Q: The target is an endonuclease from an unclassified Alphabaculovirus: MFDNRLYSIYIIQTDKNQYYTGITSNVKKRFQQHVNGNGAKFLKCKNKIELVFQTPYTMCLSCSLKVEKKIKKRTKAFKIKLIKGCVDITKLVPPICRKRLCK

The starting nanobody, numbered sequentially along its chain, is: QVQLQESGGGLVQPGGSLRLSCSASGSSISSYIMGWYRQALGKQRELVANIMRKGITNYIDSVKGRFTISRDNAKNMVYLQMNSLKPEDTAVYFCNALRLSSSVPGGFADYWGQGTQVTVSS

Here is the predicted structure of the unmutated complex.
Amino acid sequence: MFDNRLYSIYIIQTDKNQYYTGITSNVKKRFQQHVNGNGAKFLKCKNKIELVFQTPYTMCLSCSLKVEKKIKKRTKAFKIKLIKGCVDITKLVPPICRKRLCK
Amino acid sequence: QVQLQESGGGLVQPGGSLRLSCSASGSSISSYIMGWYRQALGKQRELVANIMRKGITNYIDSVKGRFTISRDNAKNMVYLQMNSLKPEDTAVYFCNALRLSSSVPGGFADYWGQGTQVTVSS
Repeated sequence: MFDNRLYSIYIIQTDKNQYYTGITSNVKKRFQQHVNGNGAKFLKCKNKIELVFQTPYTMCLSCSLKVEKKIKKRTKAFKIKLIKGCVDITKLVPPICRKRLCK
Repeated sequence: QVQLQESGGGLVQPGGSLRLSCSASGSSISSYIMGWYRQALGKQRELVANIMRKGITNYIDSVKGRFTISRDNAKNMVYLQMNSLKPEDTAVYFCNALRLSSSVPGGFADYWGQGTQVTVSS
């Protein structure tokens, strides 16, 4: 219920040019789970996956889930723009999280 | 394999600036997410800033607007320009090269420099 860990937003690209968005408190460990087939169902049957985007660990769980949800609702084109820096991810972060007032 | 060497640390007064450099050898950094981590005495090492392969940058809130990460793939260099330094920025700063890919043996390549001390004090 209470989680004091800070989370990164990350994006994985597949060999079929699909983009998976996730959150985690440890990107390296989470990526290993994806590679080993113990991660997201979306990634289990992909031949090649690669991390293409990662933030520092700055968000509480609640805010990271909100940002993740906002990104997952967006088109593939939006995710590509985010990876290329044409969209500022901080615009999606709730103000309370940017002030470190959320948990 | 990638070998990383930091330089440019030192003692500086509050409000001052330093520029850290990270020289890479052995392999090109072009396929890596490059990062600067810091570790203050008694604290865990934290990712401060990173720069994606295509140049997109991310920062922790406490350094945003003051620190700038950049990369020069042709020179195999990564930099951290640190402006408006505060005592709370005092730490050992580490350069990191990270690639997470199913195409890499073991799923990852994760290389570290030895660190360079930054001390912000009167």

A: All structures and binding outcomes discussed here are computed, not measured.

Q: As a first step, does L100S+G107T weaken binding?

A: Yes, predicted binding drops sharply. In the starting design, the binder's CDR3 residue L100 nestles against target V27, K28, F31 and L51 and pairs with the backbone of L51, while binder G107 only grazes target F31 and Q32. The variant cannot be placed reliably. Losing leucine from a largely hydrophobic patch is a plausible cause, but the two mutations are not separated.

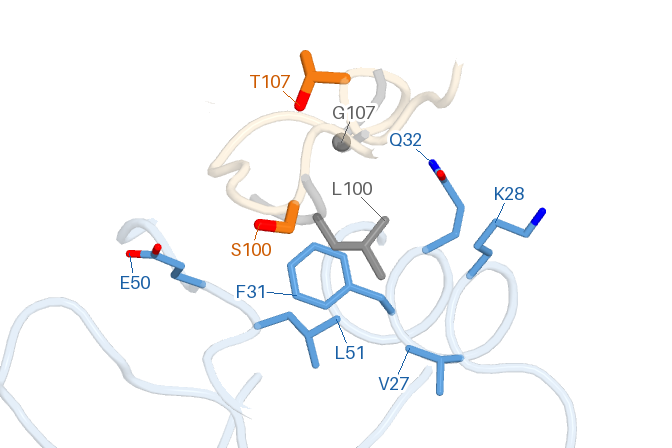
L100S+G107T, with old side chains in gray, new ones in orange, and target residues including V27, K28, F31 and L51 in blue. The close-ups each come from a single predicted structure, whose polar contacts are dashed; the text counts only contacts that most of the models share.

Q: Any binding penalty from R99L+S101Y?

A: Yes, a large predicted penalty. Both CDR3 positions meet target E50: binder R99 forms a salt bridge with it, and S101 rests against it. The variant has no dependable binding mode, so the lost charge, the added bulk or both could be responsible.

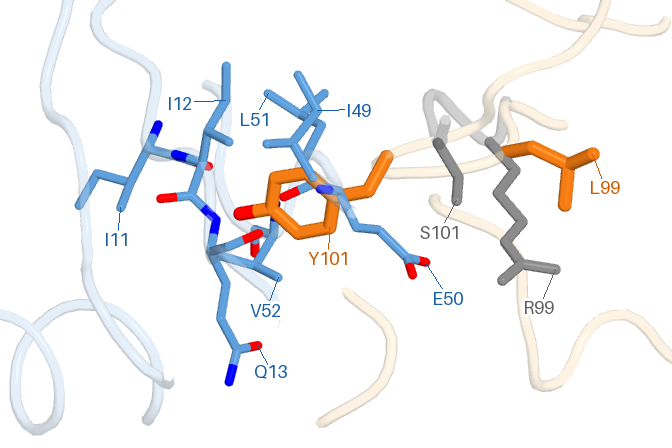
R99L+S101Y laid onto the earlier pose, near target I49, E50, L51 and V52.

Q: Does N58Y+G107F bring about stronger binding than the starting design?

A: No, modelled binding weakens greatly. Binder N58, in CDR2, lies against target F53, T55 and P56 and hydrogen-bonds to the backbone of Q54. Tyrosine may not fit there, or phenylalanine may crowd the target helix beside binder position 107. With no trustworthy placement for the variant, neither can be singled out.

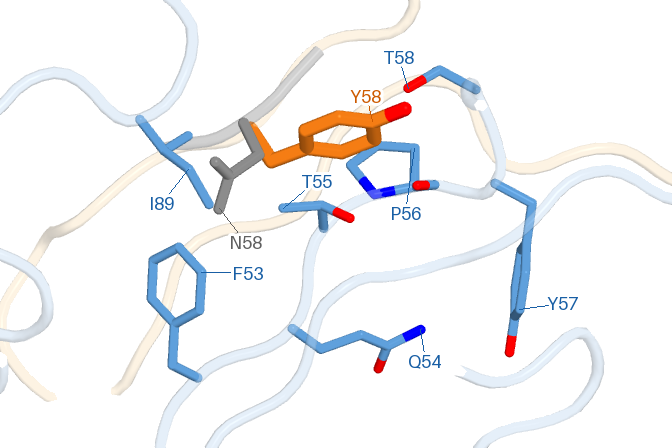
N58Y laid onto the earlier pose, near target F53, Q54, T55 and P56.

Q: Does binding survive F108Q intact?

A: Yes, and it is predicted to improve, making this the current lead. Binder F108, in CDR3, leans on target K28 and Q32; glutamine keeps only K28. Binder L98 also comes against target K28, while binder G106 loses its backbone hydrogen bond to target Q32. A flexible polar side chain may suit these polar helix residues better than a ring.

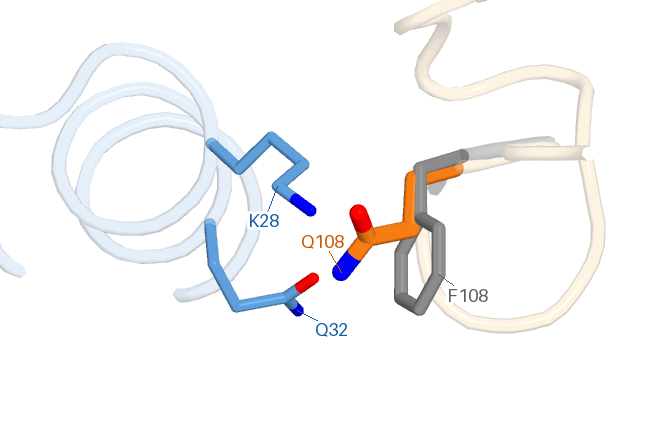
F108Q beside target K28 and Q32.

Q: With Q108 carried forward, does L100F+G107N weaken binding?

A: Yes, it is predicted to. Binder F100 keeps leucine's partners and backbone bond, N107 reaches target V35, and binder Q108 gains a hydrogen bond to the backbone of target K28. However, binder L98 loses its contact with K28. The ring may fit less comfortably, but the contacts do not reveal which mutation is costly.

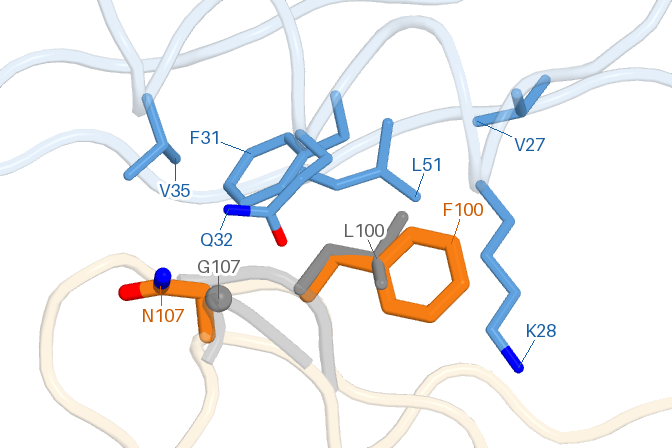
L100F+G107N beside target V27, K28, F31, V35 and L51.

Q: Any binding penalty from S102Y?

A: Yes, a heavy one in the predictions. Binder S102, in CDR3, hydrogen-bonds to the backbone of target I49 through both its backbone and its hydroxyl. Tyrosine keeps only the backbone pairing and spreads onto target V35 and N47. Binder Q108 gains contacts with target F31 and Q32, while binder R99 loses its salt bridge. The large ring may force an unfavorable adjustment of the loop.

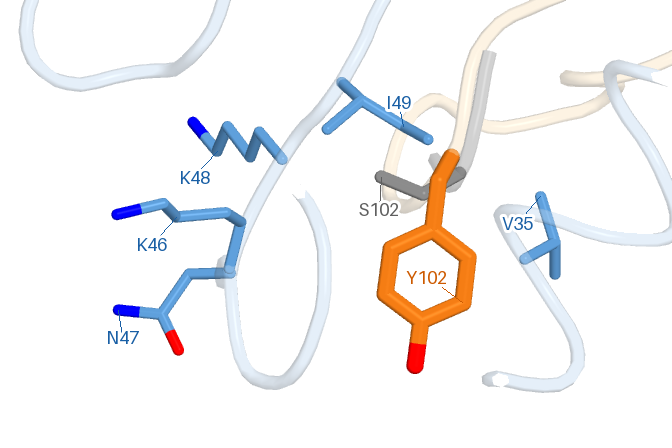
S102Y beside target V35, N47 and I49.

Q: Does K54A bring about stronger binding than the current lead?

A: No, predicted binding roughly matches it, so the mutation is not kept. Binder K54, in CDR2, has no consistent target partner here, and alanine merely brushes target I83. There seems to be little to lose or gain.

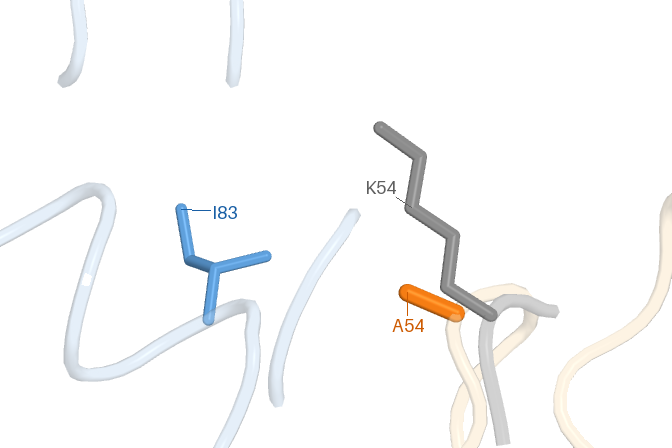
K54A beside target I83.

Q: Does binding survive I56A+S103D intact?

A: Yes, and modelled binding improves, so both mutations join the current lead. In CDR2, binder I56 lies across target I83, K84 and G85; alanine instead meets F53 and I83 and pairs with the backbone of I83, perhaps because a smaller side chain allows a closer approach. Binder K54 now contacts target I83 and K84, and the binder's framework K64 hydrogen-bonds to target T90. In CDR3, D103 settles against target K48, which serine hardly reaches, and the opposite charges may help. Either mutation, or both, could supply the gain.

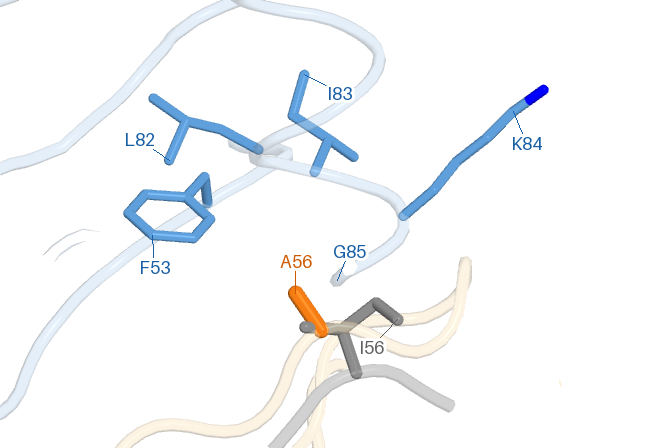
I56A beside target F53, I83, K84 and G85.

Q: Does K54S+S101R weaken binding?

A: No, predicted binding looks unaffected, and the current lead stays. Binder S54 retains target I83 and K84 and adds a hydrogen bond to the I83 backbone; binder R101 rests on target E50 as serine does. Binder Q108 gains a bond to the backbone of target K28, but the binder loses the A56 backbone pairing and the R99 salt bridge. Gains and losses may cancel.

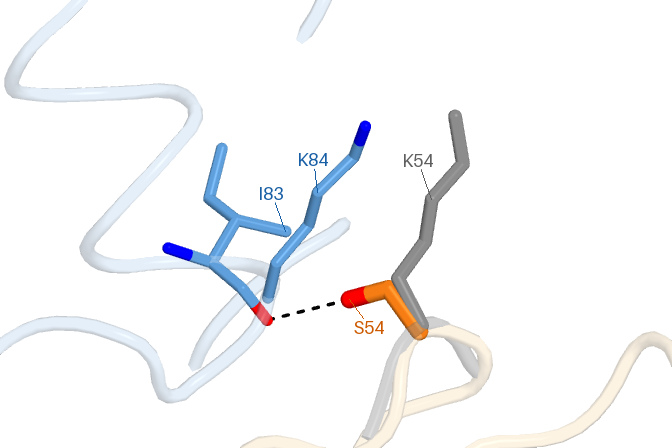
K54S beside target I83 and K84.

Q: Any binding penalty from G106A?

A: None is predicted, and no bonus either, so glycine stays. Both residues only skim target Q32 from this CDR3 position, suggesting that the added methyl group has little to do.

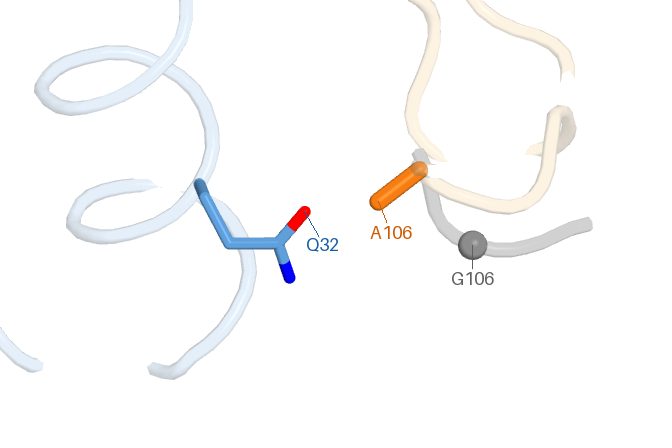
G106A beside target Q32.

Q: Does L98R bring about stronger binding than the current lead?

A: No, computed binding is far weaker. Binder L98, in CDR3, sits against target K28, and the arginine variant finds no reliable placement. Leucine can cover the hydrocarbon part of a lysine, whereas arginine probably brings crowding and a repelling positive charge.

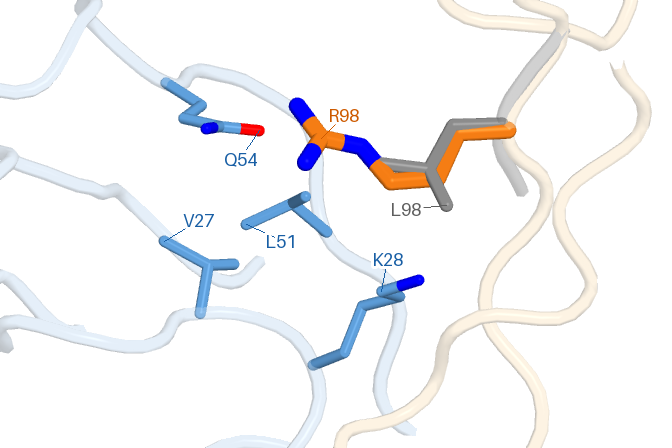
L98R laid onto the earlier pose, near target V27, K28, L51 and Q54.

Q: Does binding survive R99K intact?

A: Yes, essentially intact in the predictions, though the mutation is not adopted. The salt bridge from binder R99 to target E50 gives way to a marginal lysine contact. That bridge therefore seems dispensable, perhaps because binder R53 also pairs with E50 and lysine preserves the local charge.

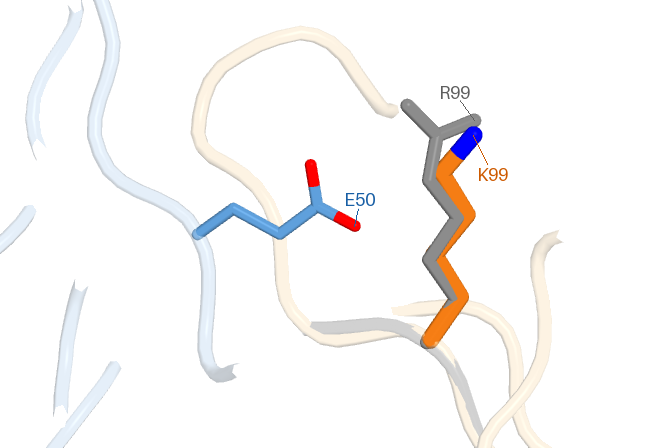
R99K beside target E50.

Q: Does A56S weaken binding?

A: Yes, the predicted loss is severe. Binder A56 touches target F53 and I83 and pairs with the I83 backbone; serine holds no lasting contact, and binder K64 loses its bond to target T90. A hydroxyl may be poorly tolerated against these hydrophobic side chains, which accommodate both alanine and isoleucine.

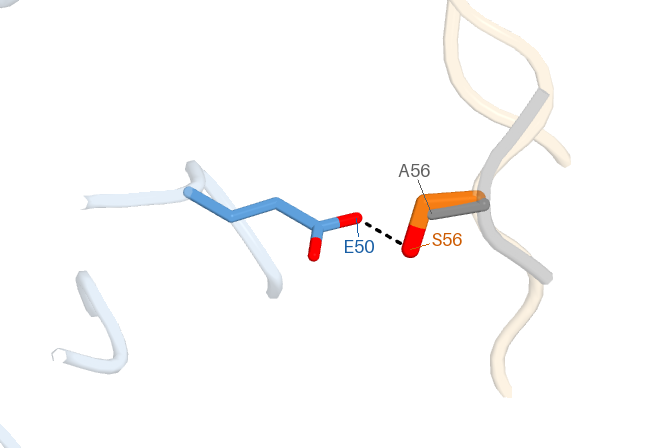
A56S, with the old binder laid onto the new pose and target E50 drawn.

Q: Any binding penalty from G55Q+Y59D?

A: None is expected, nor any bonus, so the current lead stands. Before and after this CDR2 step, binder position 55 only brushes target I83 and K84, and position 59 scarcely reaches target P56. Binder K64 loses its salt bridge to target D88 and its hydrogen bond to T90, suggesting that neither is essential.

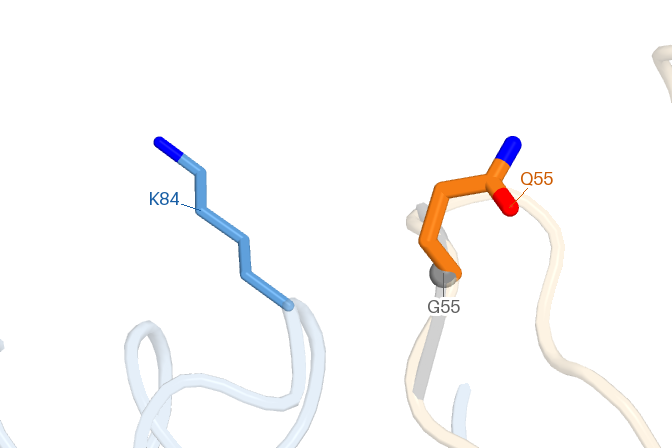
G55Q beside target K84.

Q: Does K54E+S102I bring about stronger binding than the current lead?

A: No, modelled binding is about equal, and neither mutation is kept. Binder E54 still lies against target I83 and K84 despite the reversed charge. Binder I102 loses serine's hydroxyl bond but keeps the backbone pairing with target I49 and adds contact with K48. This suggests that tyrosine's earlier penalty owes more to its size or shape than to the missing serine hydroxyl.

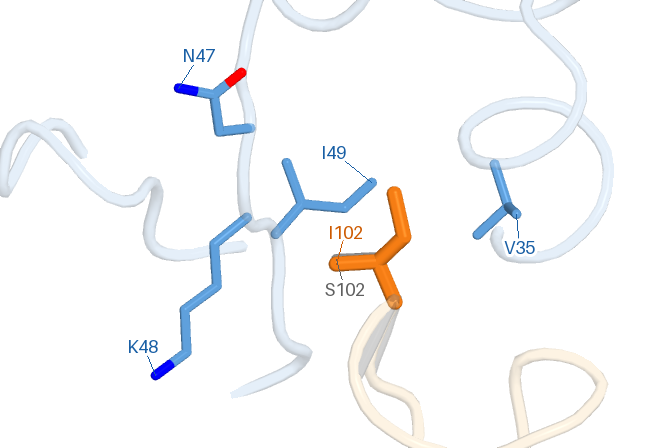
S102I beside target V35, N47, K48 and I49.

Q: Does binding survive D110I intact?

A: No, it is predicted to weaken drastically. Binder D110, in CDR3, forms a salt bridge with target K28. Isoleucine cannot, and the variant has no convincing placement, which points to this charge pair as an anchor.

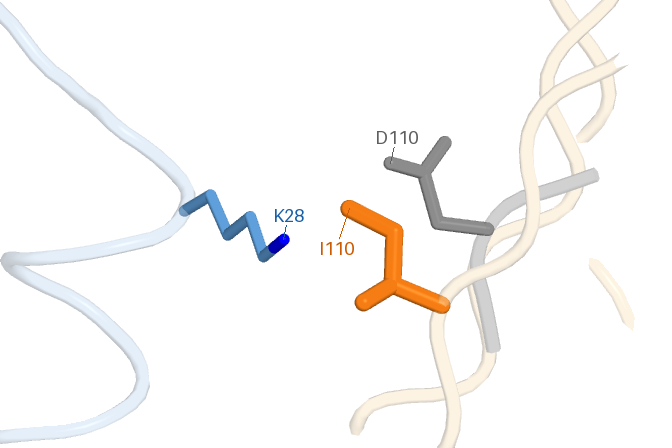
D110I beside target K28.

Q: Which design comes out best overall?

A: The one carrying I56A+S103D+F108Q, which has a confidently modelled interface and is predicted to bind far better than the start: QVQLQESGGGLVQPGGSLRLSCSASGSSISSYIMGWYRQALGKQRELVANIMRKGATNYIDSVKGRFTISRDNAKNMVYLQMNSLKPEDTAVYFCNALRLSSDVPGGQADYWGQGTQVTVSS

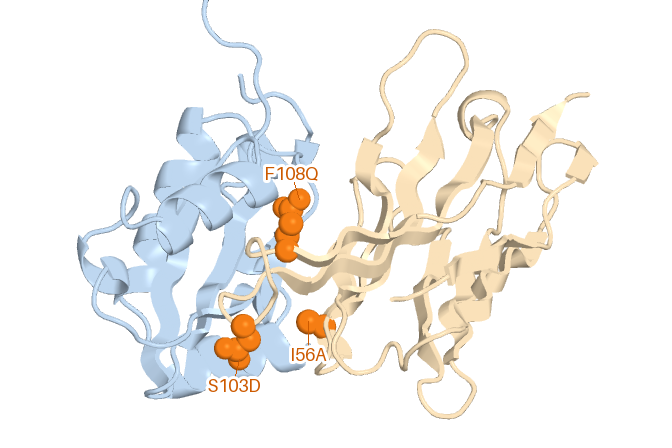
The whole final complex, with the target in pale blue, the binder in pale orange, and the side chains of I56A+S103D+F108Q as orange spheres.

Q: What does this target want from a binder?

A: The predictions favor a CDR3 that pairs with the backbone of target I49 and L51 through binder positions 102 and 100, with leucine at 100 covering the patch around target V27 and F31. Target K28 is best served by aspartate at binder 110, leucine at 98, and glutamine rather than phenylalanine at 108. The best design also offers positive charge to target E50 from binder 53 and 99, and aspartate at 103 to target K48.

In CDR2, they favor small, nonpolar alanine at 56 against target F53 and I83, although its gain is seen only together with D103. Binder N50 and N58 hold the backbone of target Q54. Binder positions 54, 55, 59 and 106 tolerate the mutations tried.

The predictions argue against serine at binder 56, arginine at 98, tyrosine at 102 and isoleucine at 110. Replacing binder N58, L100 or G107, or introducing R99L+S101Y, also looks risky, though that evidence comes only from paired mutations.